Student: The target is 5S rRNA maturation endonuclease (ribonuclease M5), a TOPRIM-domain protein from Aquificota: MELSSLKEWLQKLKESSQKEGVYTLVEGKRDLNKLKELGVKNIYPIKGKRFYDILEDLENAHLVIILTDLDKQGEKMYKKLSFILEREGVPVEGRFREKLKEIGIKHIEDIPVRSEDVSKENNTLS

The starting antibody Fv, numbered sequentially along each chain, is: VH: QVQLVQSGGGVVQPGRSLKLSCLASGYNFGLFWMNWVKQRPGRGLEWIGRIRPNNGATHYNQDFKDRFTISRDKSKNTLYLQMNSLRPEDTAVYYCAREHLGELEDWGQGTLVTVSS VL: DIQMTQSPSTLSASVGDRVTITCKASENDDSEVSWYQQKPGKAPKLLIYGTDILHTGVPSRFSGSGSGTDFTLTISSLQPDDFATYYCGQKHSGRWTFGQGTKVEVK

The predicted pose of the binder on its target:
């Protein structure tokens, strides 16, 4: 997989997220709102949910992307969720998370927001 | 686009049976819990139960379990509600709804059932 | 079983008003709340899930808040399209419970 830039990362994530049965897990609602702002679909916030509830809500998933924060706590959560999901037969795609680690982004809510489309929308009648 | 198209309602006498249908399209029918919700005239929403079409697993509100049965036909992408021994208090609009990521995201248009003598 | 109680049952308001609807769960099991809008003759429509997350296409004048047993839906500036009945709901181990509804009508 070729994720050589943050733009390419976002483009690929958006494309994957629109496929039926592909879900992106984040820690909290701020992370969800950030990815939603970037155009990502089918996002699931896990904070405050029991693993049984997460598994039930995702029982129709055939691929899961996990974007917990890239600190020690988030890495432990990533590994635990990955183990549980794969034990239940749900593949986990880790390359999106690894790319953010390489770039040095620690918190999903801190992903730089850029929208060329928003700027052009504001100029539609100029 | 997810669509849920309902049918099978009507006017029936107390003690009779009726089977409601909900035709699903625009998604993989087998992969999502499908719910039935009752709404009496001028009243709120009351959950009846749900089924997972791939394996037929069900959960029921106990108030309905003795007279109402949820089923499906995967080959027809159709959800069913079998209602037996109908009573005047079963007069309601009945909705089917698809559960997505733990939420009742997509709803059918509703089917009116009137039970009167 | 957990019961959901909404208040008020009916609310008269004018366009431009700030509207607040409350929903109270009989027990705290750490569940989130969803909010639905229903217009006469139409199916319910999901507005808010996860207590405070707007569903796709829902205007930003809608907001949700709360925790534990007490939840609110707020419309910051009521519009003509917002006259409707609103329901809260929770799912508990795969089983849905709804509030009795709040009708928002023209003053």
């Amino acid at each position: 997989m070729e994720l050589s830039s943050l733009k390419e990362w976002l483009q690929k994530l958006k494309e994957s997220s629109q496929k039926e049965g592909v879900y992106t897990l984040v820690e909290g609602k701020r992370d969800l709102n950030k990815l939603k702002e970037l155009g990502v679909k089918n996002i699931y916030p896990i904070k405050g949910k029991r693993f049984y509830d997460i598994l039930e809500d995702l029982e129709n998933a055939h691929l899961v992307i996990i974007l917990t924060d890239l600190d020690k706590q988030g890495e432990k959560m990533y590994k635990k969720l990955s183990f549980i999901l794969e034990r239940e037969g749900v593949p986990v795609e880790g390359r999106f998370r690894e790319k953010l680690k390489e770039i040095g982004i620690k918190h999903i809510e801190d992903i730089p927001v850029r929208s060329e489309d928003v700027s052009k929308e504001n100029n539609t009648l100029s | 686009q997810v669509q849920l198209v309902q049918s099978g309602g009507g006017v029936v006498q107390p003690g009779r049976s009726l089977k409601l249908s909900c035709l699903a399209s625009g998604y993989n029918f087998g992969l999502f819990w499908m719910n039935w919700v009752k709404q009496r005239p001028g009243r709120g929403l009351e959950w009846i139960g749900r089924i997972r079409p791939n394996n037929g697993a069900t959960h029921y509100n106990q108030d309905f379990k003795d007279r109402f049965t949820i089923s499906r036909d995967k080959s027809k992408n159709t959800l069913y509600l079998q209602m037996n021994s109908l009573r005047p208090e079963d007069t309601a609009v009945y909705y089917c709804a698809r559960e997505h990521l733990g939420e009742l995201e997509d709803w059918g248009q509703g089917t009116l059932v009137t039970v009167s003598s | 079983d957990i019961q959901m109680t909404q208040s008020p049952s009916t609310l008269s308001a004018s366009v431009g008003d700030r509207v607040t609807i409350t929903c109270k769960a009989s027990e705290n099991d750490d569940s989130e709340v969803s909010w639905y809008q229903q217009k006469p003759g139409k199916a319910p429509k999901l507005l808010i899930y996860g207590t405070d997350i707007l569903h796709t296409g829902v205007p930003s004048r809608f907001s949700g808040s709360g925790s534990g047993t007490d939840f609110t839906l707020t419309i910051s500036s009521l519009q003509p399209d917002d006259f409707a009945t609103y329901y809260c709901g929770q799912k508990h181990s795969g089983r849905w419970t709804f509030g009795q509804g709040t009708k928002v009508e023209v003053k």

Tutor: Every structure and every effect on binding here is a computed prediction, and none is a measurement.

Student: The first step changes VH arginine 52 to lysine. The arginine rests against target Glu59 and forms a salt bridge with it. Does binding survive intact?

Tutor: Yes, predicted binding is about the same. Lysine keeps the salt bridge, which probably makes it an adequate substitute. The starting design remains the best design so far, and only improvements are carried forward.

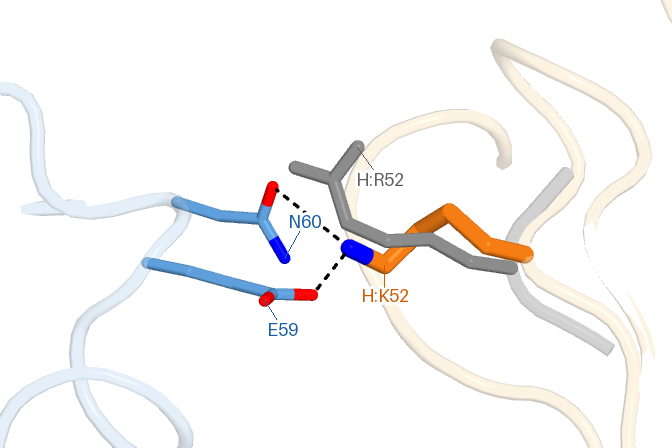
VH arginine 52 to lysine near target Glu59 and Asn60, with the old side chain gray, the new one orange and target residues blue. The close-ups each come from a single predicted structure, whose polar contacts are dashed; only those that persist from model to model count as bonds in the text.

Student: VL Gly50 hydrogen-bonds through its backbone to target Lys29. Will glycine 50 to serine let the binder engage more strongly?

Tutor: No, about as strongly in the model. Serine loses that bond and only grazes target Pro45 and Lys49, suggesting that the bond is dispensable.

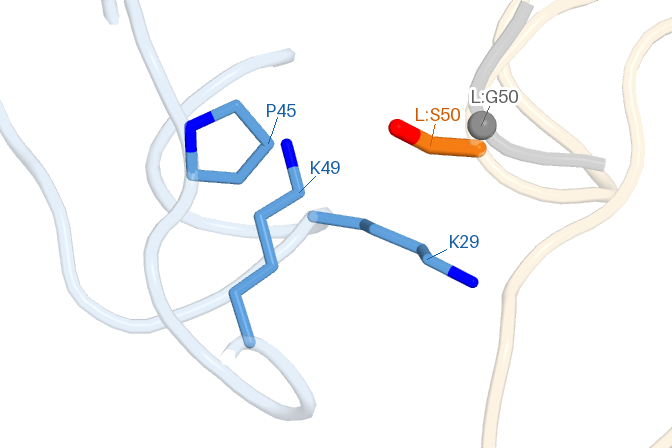
VL glycine 50 to serine, with target Lys29, Pro45 and Lys49.

Student: VH Gly102 just brushes target Asp57. How does glycine 102 to lysine fare against the best design so far?

Tutor: It is predicted to fare worse. No reliable bound arrangement emerges, so contacts cannot explain why. Although lysine could complement aspartate, this loop may need glycine's small size or flexibility.

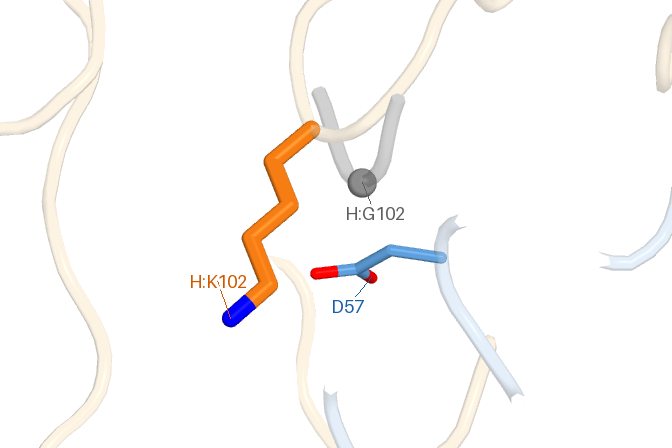
VH glycine 102 to lysine, with target Asp57.

Student: VL Glu32 forms a salt bridge with target Lys29. Should I prioritize glutamate 32 to tyrosine?

Tutor: No, predicted binding falls. The binder's placement becomes uncertain, but a bulky ring may fit poorly beside this lysine-rich part of the target.

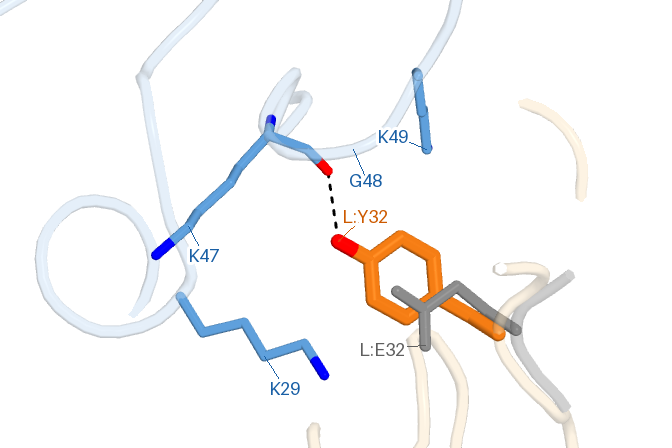
VL glutamate 32 to tyrosine, with target Lys29, Lys47, Gly48 and Lys49.

Student: VL Asp52 also pairs with the charge of target Lys29. Does aspartate 52 to glutamate make the binder stick better?

Tutor: No, computed binding stays roughly where it was. The longer side chain hardly contacts Lys29, so this salt bridge probably contributes little.

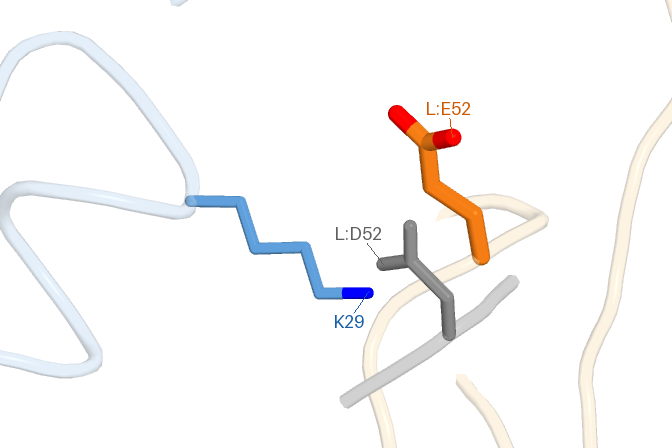
VL aspartate 52 to glutamate, with target Lys29.

Student: VH Leu101, in CDR-H3, nestles against target Tyr23, Asn42 and Tyr44. Does binding survive leucine 101 to serine?

Tutor: No, it is predicted to weaken greatly, and the model cannot settle on a complex. Small, polar serine likely cannot replace the hydrophobic surface that leucine presents to the tyrosine rings.

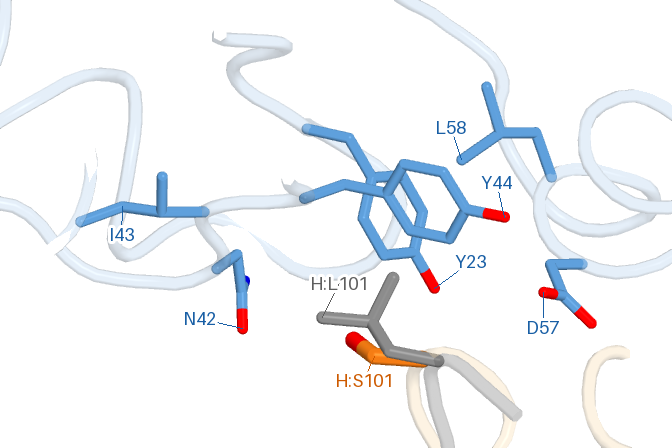
VH leucine 101 to serine, with target residues including Tyr23, Asn42, Ile43 and Tyr44.

Student: VH Phe32, in CDR-H1, lies against target Glu20. Will phenylalanine 32 to tyrosine make the binder engage more strongly?

Tutor: Yes, more strongly by prediction. Tyrosine keeps that packing, adds a hydrogen bond to Glu20 and touches target Asn60. Its hydroxyl probably helps by giving the glutamate a polar partner. This becomes the best design so far.

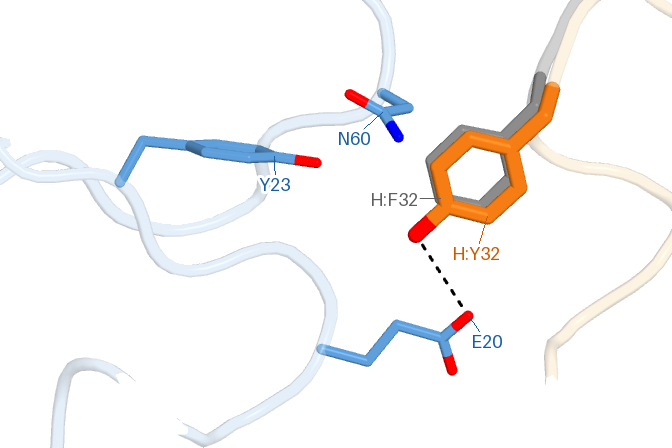
VH phenylalanine 32 to tyrosine, with target Glu20, Tyr23 and Asn60.

Student: With that VH tyrosine contacting target Glu20 and Asn60, how does tyrosine 32 to asparagine fare?

Tutor: Far worse in the prediction. Asparagine makes no lasting contact with the target. It can form hydrogen bonds, but apparently lacks the reach and packing surface of either aromatic residue. Tyrosine stays.

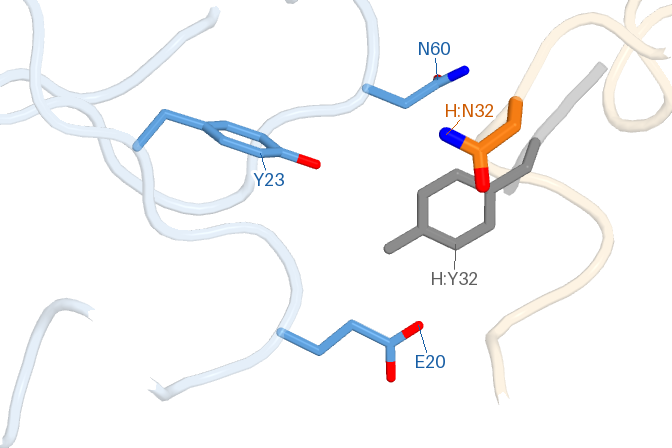
VH tyrosine 32 to asparagine, with target Glu20, Tyr23 and Asn60.

Student: VH His100 now only skims target Tyr23 and Asn42. Is histidine 100 to phenylalanine worth prioritizing?

Tutor: No, expected binding falls. Phenylalanine does pack against both, and VH Tyr32 gains a hydrogen bond to target Tyr23. However, Tyr32 loses its packing with target Asn60, and VH Trp33 loses a hydrogen bond to target Glu59. Closer local packing may come at the expense of neighboring contacts.

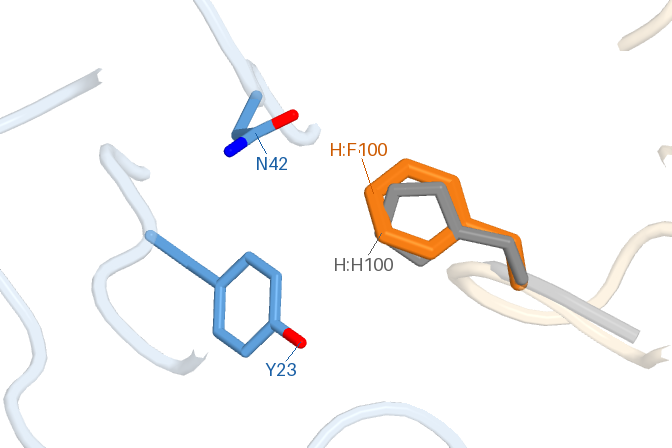
VH histidine 100 to phenylalanine, with target Tyr23 and Asn42.

Student: VL Ile53 sits against Lys29 and Leu32 on a target helix. Does isoleucine 53 to arginine make the binder stick better?

Tutor: No, predicted binding is much worse, with no dependable complex to inspect. Arginine plausibly spoils a hydrophobic contact while bringing positive charge near Lys29.

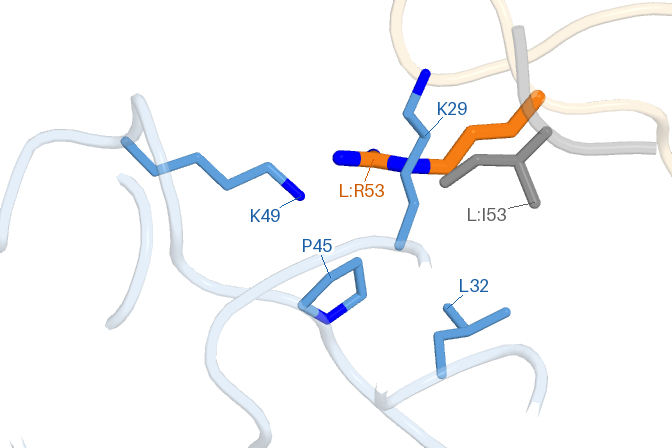
VL isoleucine 53 to arginine, with target Lys29, Leu32, Pro45 and Lys49.

Student: In the best design so far, VL Glu32 forms salt bridges with target Lys29 and Lys49. Does binding survive glutamate 32 to asparagine?

Tutor: Yes, and it is predicted to improve. Asparagine hydrogen-bonds to the backbone of target Lys47. VH His100 gains a hydrogen bond to target Asn42, and VL Tyr49 settles against target Leu32 and Pro45. Meanwhile, target Lys29 loses its hydrogen bond with VL Gly50 and salt bridge with VL Asp52, and VH Tyr32 stops packing against target Asn60. A compact, neutral amide may let the binder seat better than glutamate or tyrosine does. This mutation is carried forward.

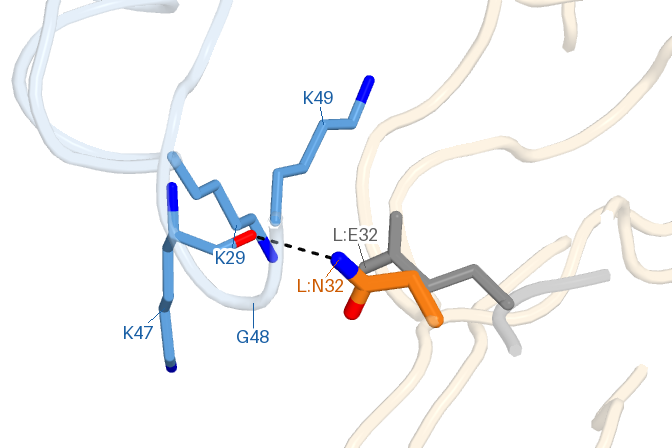
VL glutamate 32 to asparagine, with target Lys29, Lys47, Gly48 and Lys49.

Student: VH Asn28 uses its backbone to hydrogen-bond to target Glu20. Will asparagine 28 to lysine strengthen engagement?

Tutor: No, modelled binding is about as strong. Lysine keeps the bond and adds packing against Glu20, without a salt bridge. The side chain probably matters little because the backbone makes the bond.

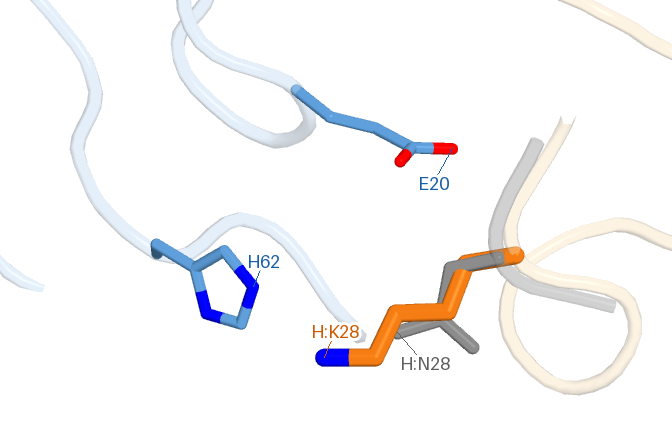
VH asparagine 28 to lysine, with target Glu20 and His62.

Student: VL Tyr49 is a framework residue touching target Leu32 and Pro45. How does tyrosine 49 to tryptophan fare?

Tutor: It fares worse in the model. Tryptophan touches the same residues, but VL Asn32 loses its bond to the backbone of target Lys47. The larger ring may nudge that neighboring contact out of position.

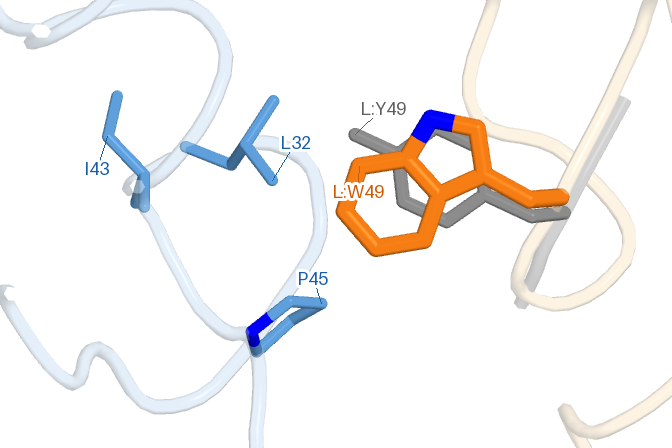
VL tyrosine 49 to tryptophan, with target Leu32, Ile43 and Pro45.

Student: VH Arg52 still has its packing and salt bridge with target Glu59. Should I prioritize arginine 52 to asparagine?

Tutor: Yes, predicted binding rises greatly. Asparagine hydrogen-bonds to both Glu59 and Asn60 of the target. VH Trp33 gains a hydrogen bond to the backbone of target Glu56, while VH Leu31 and Leu101 gain packing against target His62 and Ile43, respectively. Being shorter than arginine or lysine, asparagine likely allows a closer fit across the VH loops. This is now the best design so far.

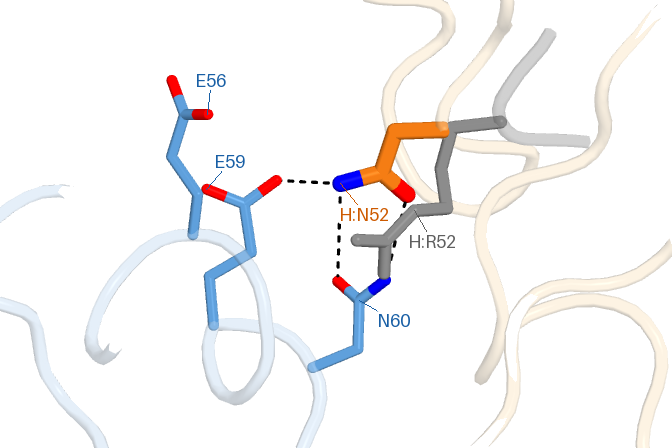
VH arginine 52 to asparagine, with target Glu56, Glu59 and Asn60.

Student: VH Leu101 now contacts target Tyr23, Asn42, Ile43 and Tyr44. Does leucine 101 to methionine make the binder stick better?

Tutor: No, predicted binding stays roughly level. Methionine keeps all those contacts except Ile43. Unlike serine, it seems to supply enough hydrophobic bulk. Leucine stays.

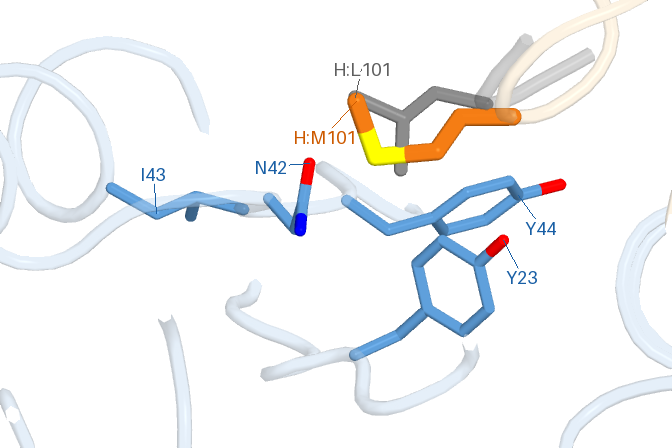
VH leucine 101 to methionine, with target Tyr23, Asn42, Ile43 and Tyr44.

Student: VH Leu31 leans on target Glu20, Asn60 and His62. Does binding come through leucine 31 to lysine intact?

Tutor: No, computed binding weakens. Lysine hydrogen-bonds to the backbone of Asn60, which probably fails to repay the lost packing.

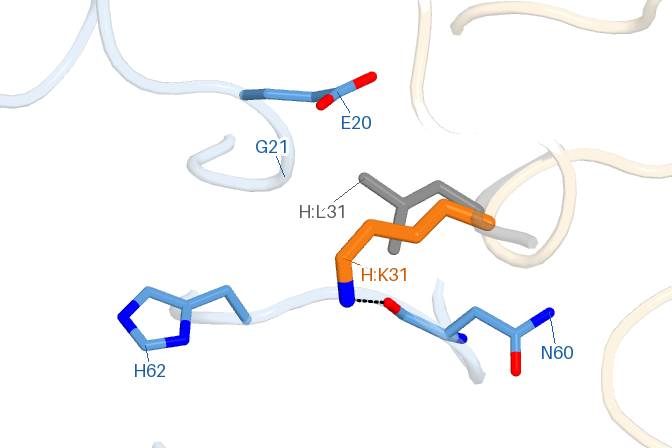
VH leucine 31 to lysine, with target Glu20, Gly21, Asn60 and His62.

Student: The backbone of VH Gly30 hydrogen-bonds to target Asn60. Will glycine 30 to glutamate let the binder engage more strongly?

Tutor: No, about as strongly by prediction. The backbone bond persists, and VH Asn54 gains a hydrogen bond to Asn60 without evident benefit. The glutamate side chain seems merely tolerated, and the mutation is not kept.

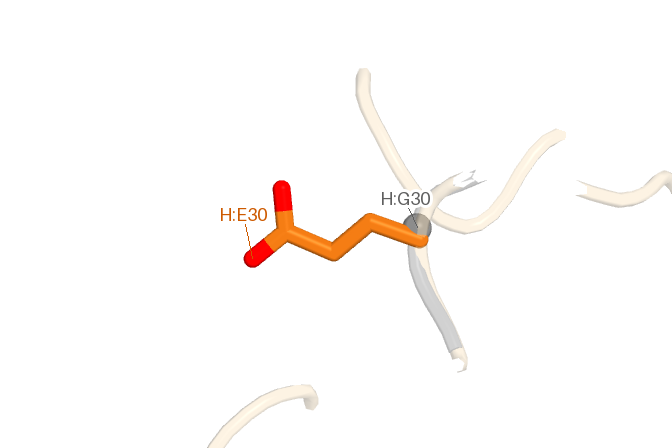
VH glycine 30 to glutamate, with no target residue near enough to be shown.

Student: Which design is best overall?

Tutor: The one combining VH phenylalanine 32 to tyrosine, VL glutamate 32 to asparagine and VH arginine 52 to asparagine. Its interface is modelled with confidence, and it is predicted to bind far better than the starting design. Its sequence is: VH: QVQLVQSGGGVVQPGRSLKLSCLASGYNFGLYWMNWVKQRPGRGLEWIGRINPNNGATHYNQDFKDRFTISRDKSKNTLYLQMNSLRPEDTAVYYCAREHLGELEDWGQGTLVTVSS VL: DIQMTQSPSTLSASVGDRVTITCKASENDDSNVSWYQQKPGKAPKLLIYGTDILHTGVPSRFSGSGSGTDFTLTISSLQPDDFATYYCGQKHSGRWTFGQGTKVEVK

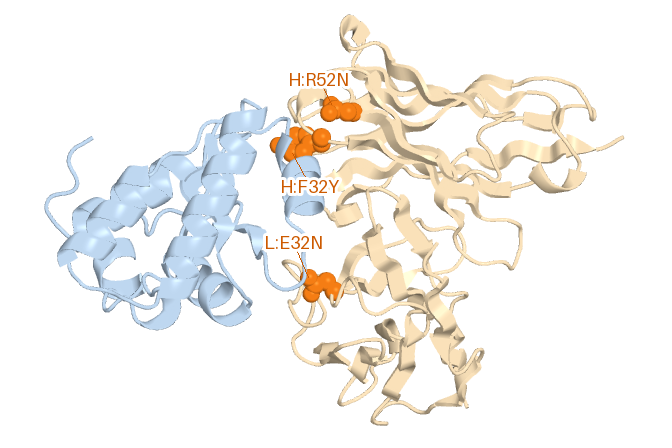
The whole final complex, with the target pale blue, the binder pale orange and side chains that differ from the start as orange spheres.

Student: What does this target want from a binder?

Tutor: The predictions favor hydrophobic anchors together with polar groups of suitable reach. For packing, they favor leucine or methionine at VH 101 against target Tyr23 and Tyr44, leucine at VH 31 beside target Asn60 and His62, and VL Ile53 and Tyr49 against target Leu32 and Pro45. At VH 32 they favor a ring, preferably tyrosine, which also hydrogen-bonds to target Glu20.

Asparagine is favored over the original charged residues at VH 52, facing target Glu59 and Asn60, and at VL 32, facing the backbone of target Lys47. Salt bridges remain from VH Arg50 to target Glu56 and from VL Lys91 to target Asp57, though no step tests their importance.

The predictions argue against small polar replacements at VH 32 and 101, positive charges at VH 31, VH 102 and VL 53, and bulkier aromatic residues at VH 100, VL 32 and VL 49. Overall, they appear to reward a close fit across the interface more than any single charge pair tested.